A cysteine flanked by two glycines sits in a loop at the heart of this site on subunit G of formylmethanofuran dehydrogenase, from Methanosarcinaceae. The binder is a nanobody of 118 residues, and numbering runs sequentially along each chain, with no antibody scheme applied. All structures and binding changes here are computed, not measured.

Target sequence: MVKADKKNKKIVQSEKCIGCGICYSVCPVNAKLMKKDDFDPETAELAIRIIDGVAIISDDVCIRCGACSKICPVESLTLVELETATA

Starting binder: QLQLVESGGGLVQAGGSLRLSCTASGSIYAAGWFRQGPGKEREFVASINVEVGPTYYADSVKGRFTISRDNAKNTLYLQMNSLKSEDTAVYYCAAVEQLYEYDYEMHWGKGTRVTVSS

Computed backbone of the complex, before any changes:
């Protein structure tokens, strides 16, 4: 069984992003932060932010689960495997 | 299975106002409005995140449209002011259902038609 970790995967963004922010809401890192009583969207260590109408993914914080790519209505975000097998 | 019912569409004169509603059969995690005009691809209009998260708007509707929600009624609203002919479209409600912790599903309404006459 191959353990998936965030070094073998990456979320890649295309230019299709429309700034809807649904990925922000479904991100498990963001969701945990948003459940806190003192959540502050300006200071929280979010994995996804919407900046100037574009989703920005923080590679260091992202757990590369693919929830954002699955839910994206315009398929702007994709979870790609960087290295899963060697030929 | 989460079900979404849009209402409030119709014929309105340019410069007028219209309010769309979308009622869900259960709780909404995040939601938005999309539209598809004649001969065009479906485009984003507005979204609202979970209660504490931000709202977003397409540039073409900023300052004219307002998204809101009433969680007690599981209802999403789109207030449309200063309507233009280019706003003519079928408007779709979309909502994210949380099935499980970190497991989400998007659901779409059947749409409500908005026609803006000059």

That cysteine is the target's Cys20, whose backbone hydrogen-bonds to binder Ser47. Beside it, a target helix presents Ile22, Tyr24, Ser25 and Val26, and the site extends to Met34 and Lys35 in one direction and to Ile71 and Pro73 in another. Each variant is built on the reference, the best design so far, which is initially the starting binder.

The first variant is E97R+Q98M+Y104P. Binder Glu97 and Gln98 have no stable partner, while Tyr104 rests on target Val26. Against the reference, these mutations are predicted to leave binding about unchanged. Met98 reaches target Val26, and Pro104 touches target Val26, Ala67 and Ile71, but binder Tyr29 loses its hydrogen bond to the backbone of target Ser25. The gains and the loss may cancel, and the reference stays.

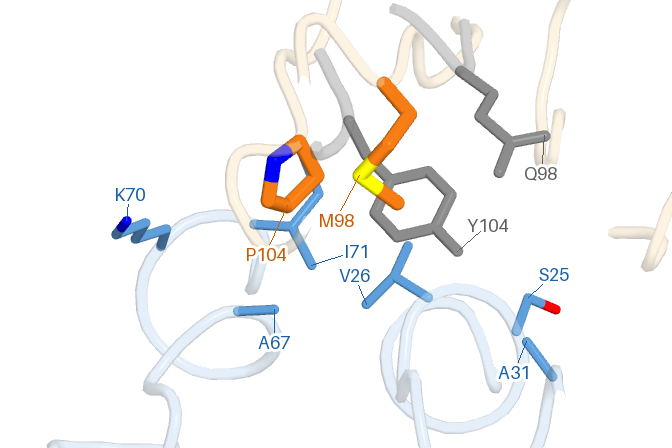
Y104P and Q98M near target Val26, Ala67 and Ile71, with old side chains in gray, new ones in orange and target residues in blue. Throughout, dashed lines are the polar contacts of just the one model drawn; the text follows the consensus of the predictions, so the two can differ.

Y29I+Y56F replaces two binder tyrosines. Tyr29 hydrogen-bonds to target Ser25 and lies against it and Val26, while Tyr56 covers target Cys20, Gly21 and Ile50. Here the pair keeps modelled binding roughly steady and is not retained. Ile29 holds only Val26, Phe56 adds target Tyr24, and binder Tyr104 gains a hydrogen bond to the Val26 backbone. Neither lost hydroxyl seems essential, perhaps because the new contacts compensate.

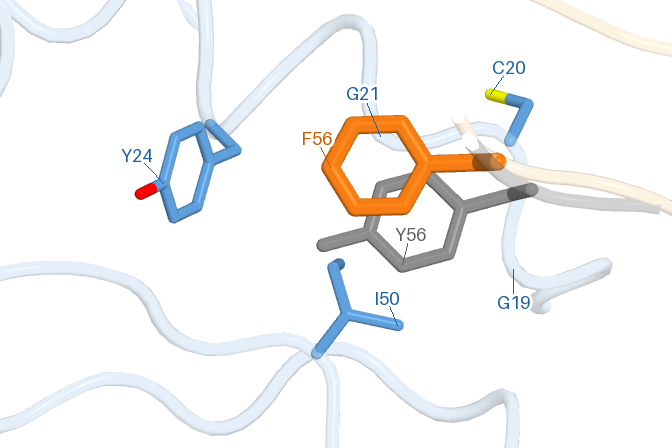
Y56F beside target Cys20, Gly21, Tyr24 and Ile50.

In A30Y+A31G+Y56F, binder Ala30 only grazes target Ser25, binder Ala31 has no lasting contact, and Tyr56 lies on target Cys20, Gly21 and Ile50. The prediction flags this variant as probably tighter than the reference, and it becomes the new reference. Tyr30 hydrogen-bonds to the backbone of target Cys20 and spreads over Cys20, Gly21, Ile22 and Ser25, while Phe56 trades Cys20 for target Tyr24. Glycine leaves the target's backbone accessible to a flat ring, which makes Tyr30 a plausible contributor, although the three mutations are not separated.

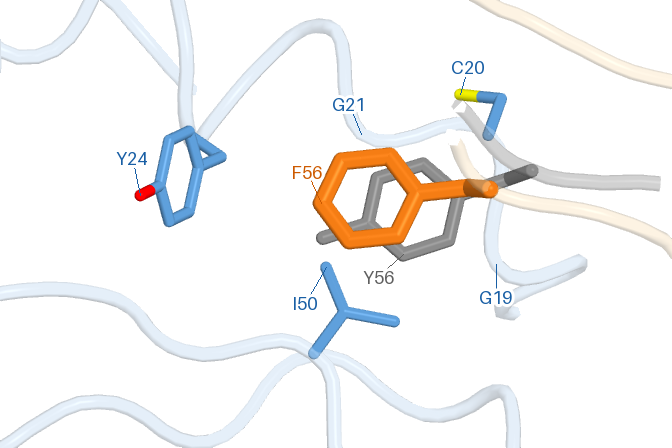
Y56F with target Gly19, Cys20, Gly21, Tyr24 and Ile50.

Y29R+V96I alters binder Tyr29, still bonded to target Ser25, and Val96, which touches target Ile71. Once it is introduced, the predicted interaction weakens, so the reference stands. Ile96 extends to target Ile22 and Val26, but Arg29 merely brushes target Ser25 and Ala31. Swapping a seated ring for a flexible, charged chain may cost more than the extra packing returns.

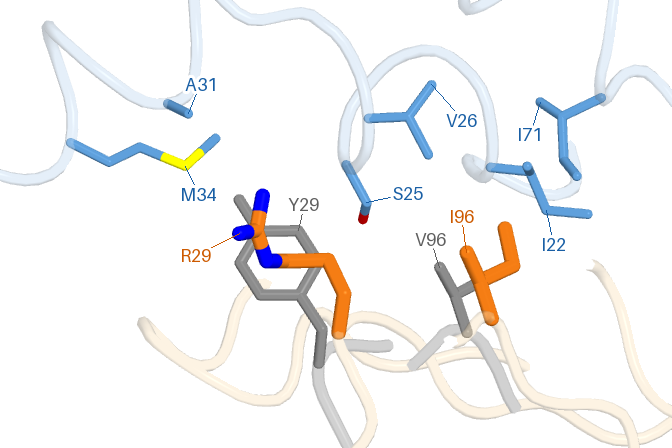
Y29R and V96I among target Ile22, Ser25, Val26 and Ile71.

Y29S+F56V changes the binder ring on target Ser25 and the one on target Gly21, Tyr24 and Ile50. Expected affinity after these mutations is reduced, and both are dropped. Ser29 makes no consistent contact, and Val56 keeps only Ile50. The shorter side chains probably leave uncovered some surface that the rings bury.

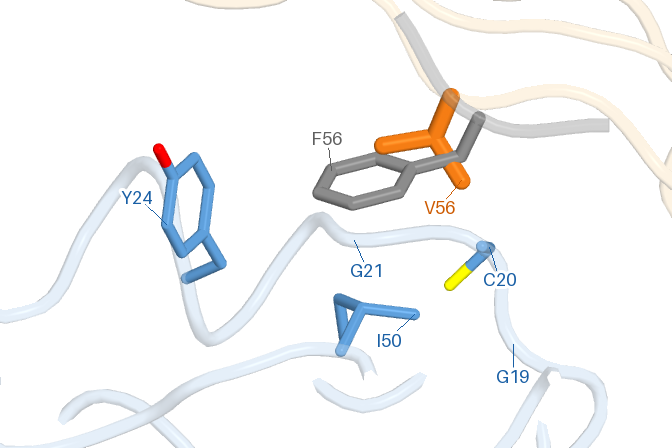
F56V near target Gly21, Tyr24 and Ile50.

Y29Q+Y30N+F56V replaces those same rings along with binder Tyr30, which spans target Cys20 to Ile22 and Ser25. Compared with the reference, the result is predicted to be a poorer binder and is set aside. The pose shifts: Gln29 has no steady partner, Asn30 touches only target Ser25, and Val56 moves onto target Gly19 and Cys20. A salt bridge between binder Asp103 and target Lys70 appears, but apparently cannot make up for the lost packing and backbone hydrogen bonds.

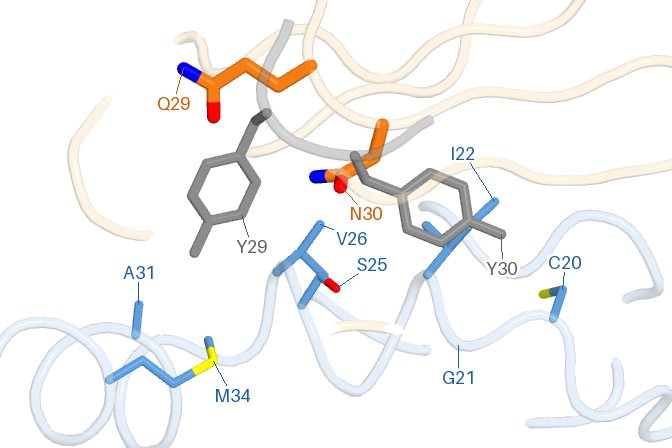
Y30N and Y29Q by target Cys20, Gly21, Ile22 and Ser25.

Y102E+M106W moves to the binder's third variable loop, where Tyr102 leans on target Pro28 and Met106 on target Ile22. Here the mutations lower computed binding and are not kept. Trp106 adds target Ile71 and Pro73, with a hydrogen bond to the Ile71 backbone, whereas Glu102 leaves Pro28 and only skims target Cys65 and Lys70. Binder Tyr30 also loses target Gly21. Aromatic rings pair well with proline, so losing that pairing may be the cost, though the bulky tryptophan could share the blame.

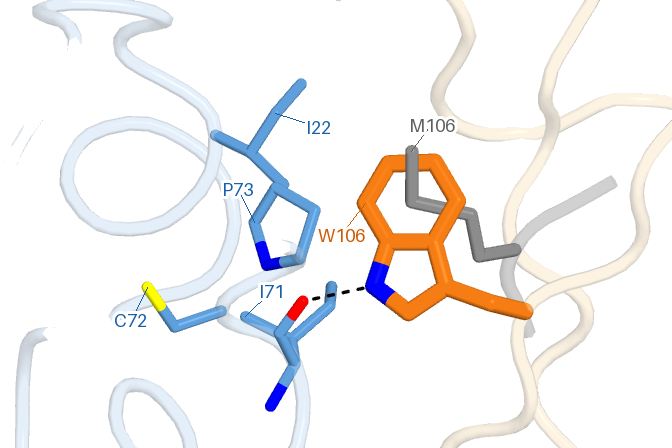
M106W beside target Ile22, Ile71, Cys72 and Pro73.

N49Q+P54L+F56V involves binder Asn49, hydrogen-bonded to target Ser25, Pro54 on target Tyr24, and Phe56 on target Gly21, Tyr24 and Ile50. In the model it is probably indistinguishable from the reference, which remains in place. Gln49 gives up the hydrogen bond for contact with target Met34, Val56 retains just Ile50, and Leu54 stretches across target Tyr24, Phe39 and Pro41. Wider hydrophobic contact at position 54 may offset the other losses.

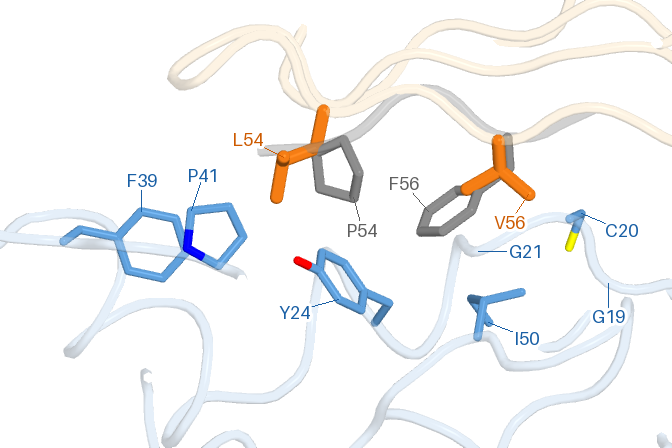
F56V and P54L with target Tyr24, Phe39, Pro41 and Ile50.

P54I+F56Y returns to binder Pro54 and Phe56, which share target Tyr24. With both mutations in place, the modelled interaction persists much as before, and neither is carried forward. Ile54 picks up target Pro41, while Tyr56 keeps target Gly21 and Ile50 but lets go of Tyr24. This could be an even trade, or neither change may matter much.

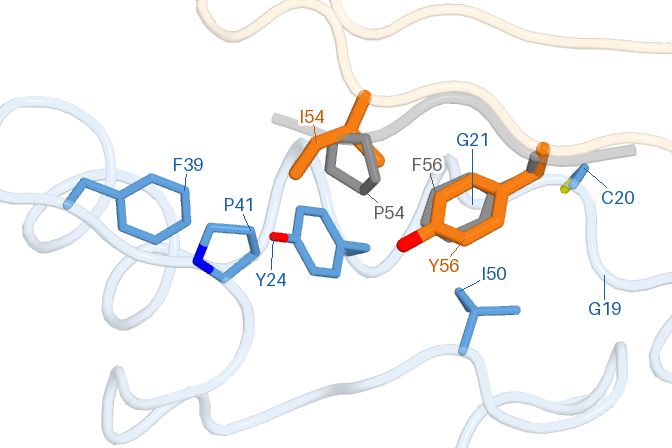
F56Y and P54I near target Gly21, Tyr24, Pro41 and Ile50.

V52I+G53T enlarges binder Val52, which sits against target Met34 and Phe39, and Gly53, which scarcely reaches Met34. Predicted affinity afterwards is essentially unchanged, so the reference holds. Neither Ile52 nor Thr53 has a stable target contact. The contacts do not explain why that loss carries no evident cost.

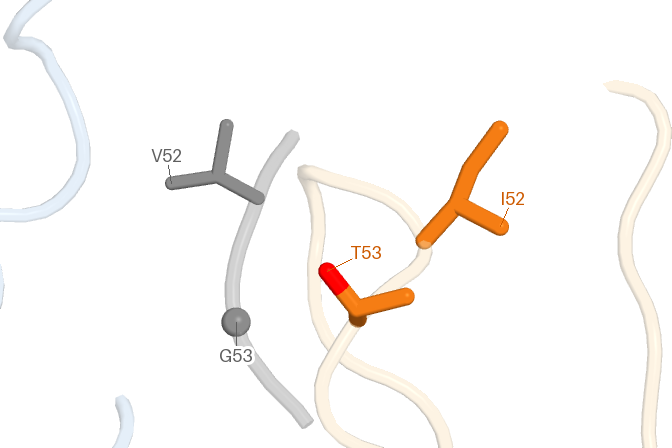
V52I and G53T, with the old binder overlaid on the new pose and no target residue near enough to draw.

S47V+V52S+F56G changes binder Ser47, bonded to the backbone of target Cys20, Val52 on target Met34 and Phe39, and Phe56 on target Gly21, Tyr24 and Ile50. Against the reference, it is predicted to make a far poorer binder and is discarded. The complex cannot be placed with confidence, so there are no new contacts to read. Valine lacks serine's hydroxyl and glycine has no ring, so the grip on the cysteine loop plausibly fails at two points, but the share of each mutation is unknown.

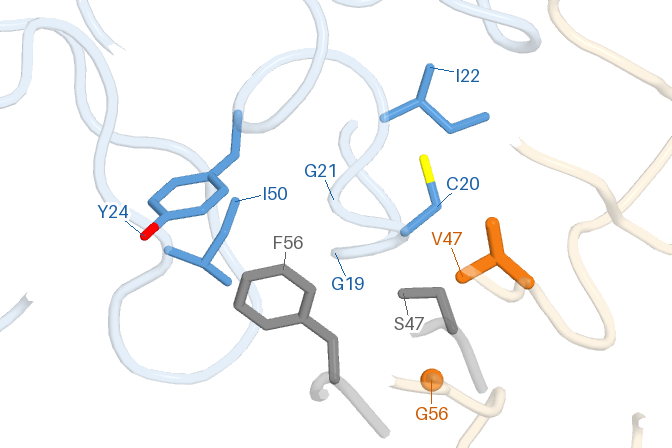
F56G and S47V around target Gly19, Cys20, Gly21 and Ile50.

Y29G+Y102L exchanges the binder tyrosines that meet target Ser25 and Pro28. Here the pair lowers predicted binding, and the reference is kept. Gly29 has no regular contact, and Leu102 only grazes target Lys70. Binder Leu99, Tyr100 and Tyr104 find new packing on target Ser25, Ala31 and Ile71, respectively, which seems too little to replace the two rings.

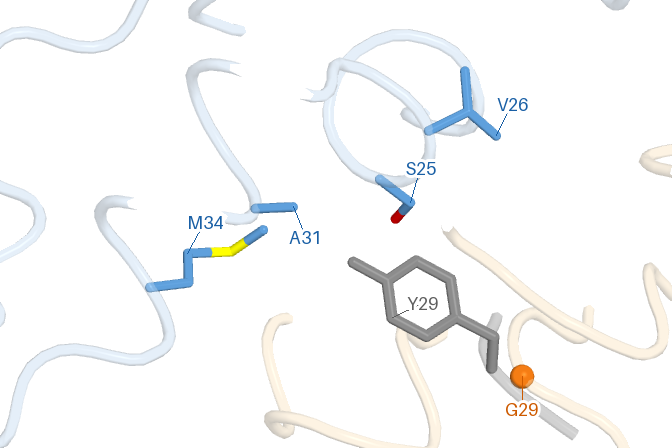
Y29G beside target Ser25, Val26, Ala31 and Met34.

E51Y+P54V changes binder Glu51, which has no steady partner, and Pro54, which rests on target Tyr24. The model marks it as probably tighter than the reference, and both mutations are carried forward. Tyr51 lies against target Met34 and Lys35, and Val54 adds target Pro41 while keeping Tyr24. An aromatic face suits methionine and the hydrocarbon stem of lysine, so the gain may come from burying more nonpolar surface at either position or both.

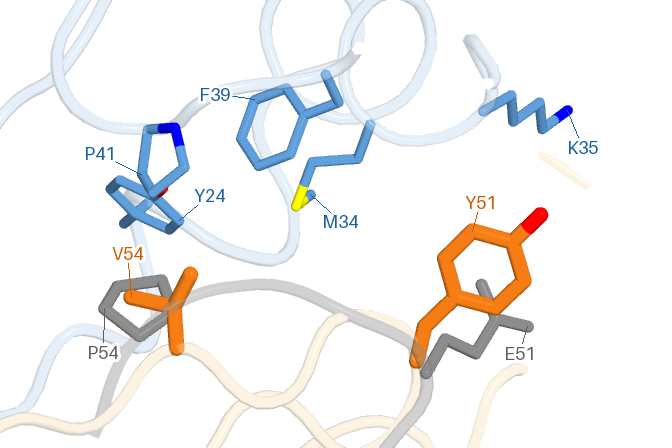
P54V and E51Y with target Tyr24, Met34, Lys35 and Pro41.

N49S+Y102R acts on binder Asn49, hydrogen-bonded to target Ser25, and Tyr102, set against target Pro28. Once these mutations are made, the computed interaction weakens, and they are left behind. Ser49 still bonds to Ser25 and Arg102 still touches Pro28, so the contacts alone give no explanation. Arginine may simply fit proline less well than a ring does.

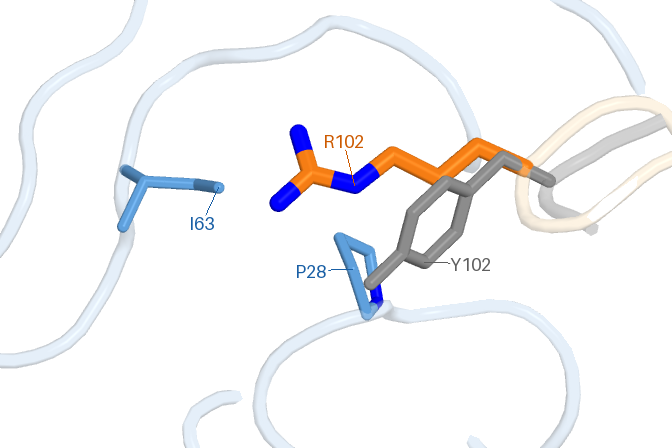
Y102R near target Pro28 and Ile63.

Y29Q+Y104V replaces the binder tyrosines on target Ser25 and Val26. Modelled affinity after this change is reduced, leaving the reference as it is. Val104 keeps Val26 and adds target Ile71, but Gln29 hardly meets Ser25 or Val26. Binder Tyr30 also loses its packing on target Cys20, although Phe56 gains some there. A polar residue at position 29 again fails to settle, which may contribute to the decline.

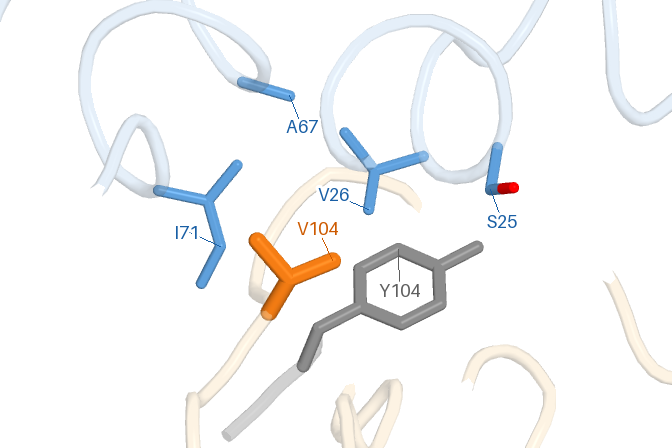
Y104V among target Ser25, Val26, Ala67 and Ile71.

Y29I+M106L changes binder Tyr29, bonded to the backbone of target Ser25, and Met106, which touches target Ile22. Against the reference, it is predicted to give a better binder and takes over as the reference. Ile29 settles on target Val26, and Leu106 spans target Ile22 and Ile71. Binder Tyr104 gains a hydrogen bond to the Val26 backbone, and Asn49 now touches target Met34. Branched aliphatic chains probably suit this nonpolar patch. Y29I is neutral in its earlier pairing, which hints at a role for Leu106, but the backgrounds differ.

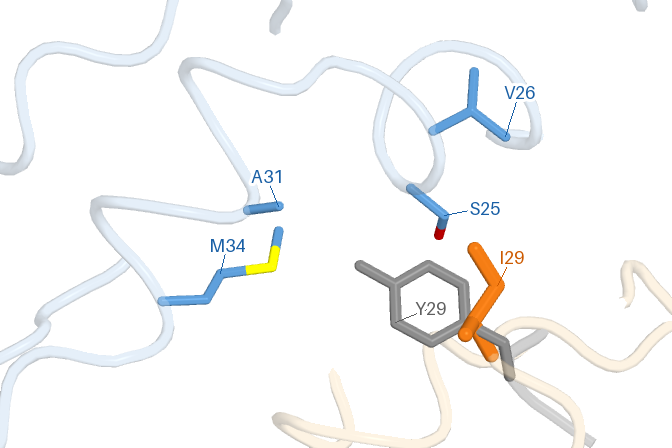
Y29I beside target Ser25, Val26, Ala31 and Met34.

This last variant is the best overall, carrying Y29I+A30Y+A31G+E51Y+P54V+Y56F+M106L. It is predicted to bind far better than the starting design, with moderate confidence in the modelled interface.

Final binder: QLQLVESGGGLVQAGGSLRLSCTASGSIIYGGWFRQGPGKEREFVASINVYVGVTFYADSVKGRFTISRDNAKNTLYLQMNSLKSEDTAVYYCAAVEQLYEYDYELHWGKGTRVTVSS

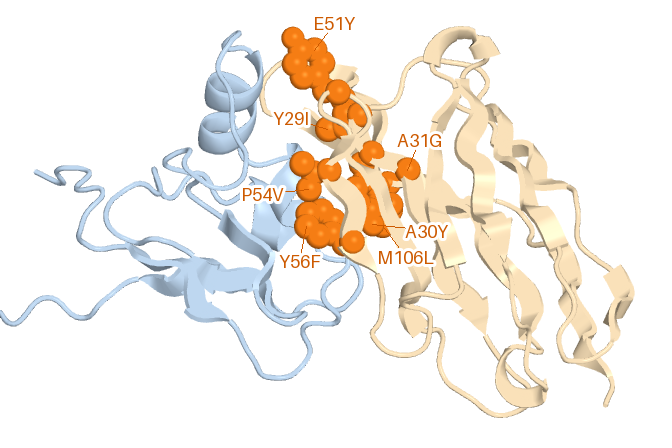
The whole final complex, with the target in pale blue, the binder in pale orange and side chains that differ from the start as orange spheres.

The predictions favor a binder that holds the target's cysteine loop through its backbone and covers the nonpolar surface around it. Because mutations always come in groups, each positional preference is an inference. At the center, binder Tyr30 and Ser47 supply hydrogen bonds to target Cys20, with Phe44 and an aromatic residue at 56 lying along the loop, and Asn49 bonding to target Ser25.

Farther out, the favored binder has an aromatic ring at 51 for target Met34 and Lys35, a branched hydrophobic residue at 54 for target Tyr24 and Pro41, and Val96 and Leu106 over target Ile22 and Ile71. It keeps Tyr102 on target Pro28 and Tyr104 on target Val26, with isoleucine or tyrosine at position 29.

The predictions disfavor variants that put glycine, serine, glutamine or arginine at binder position 29, or that replace Tyr102, and most of all the one that removes Ser47, Val52 and Phe56 together. Extra contacts alone do not ensure a predicted gain, and the variants that improve all add nonpolar packing while keeping the hold on the cysteine loop.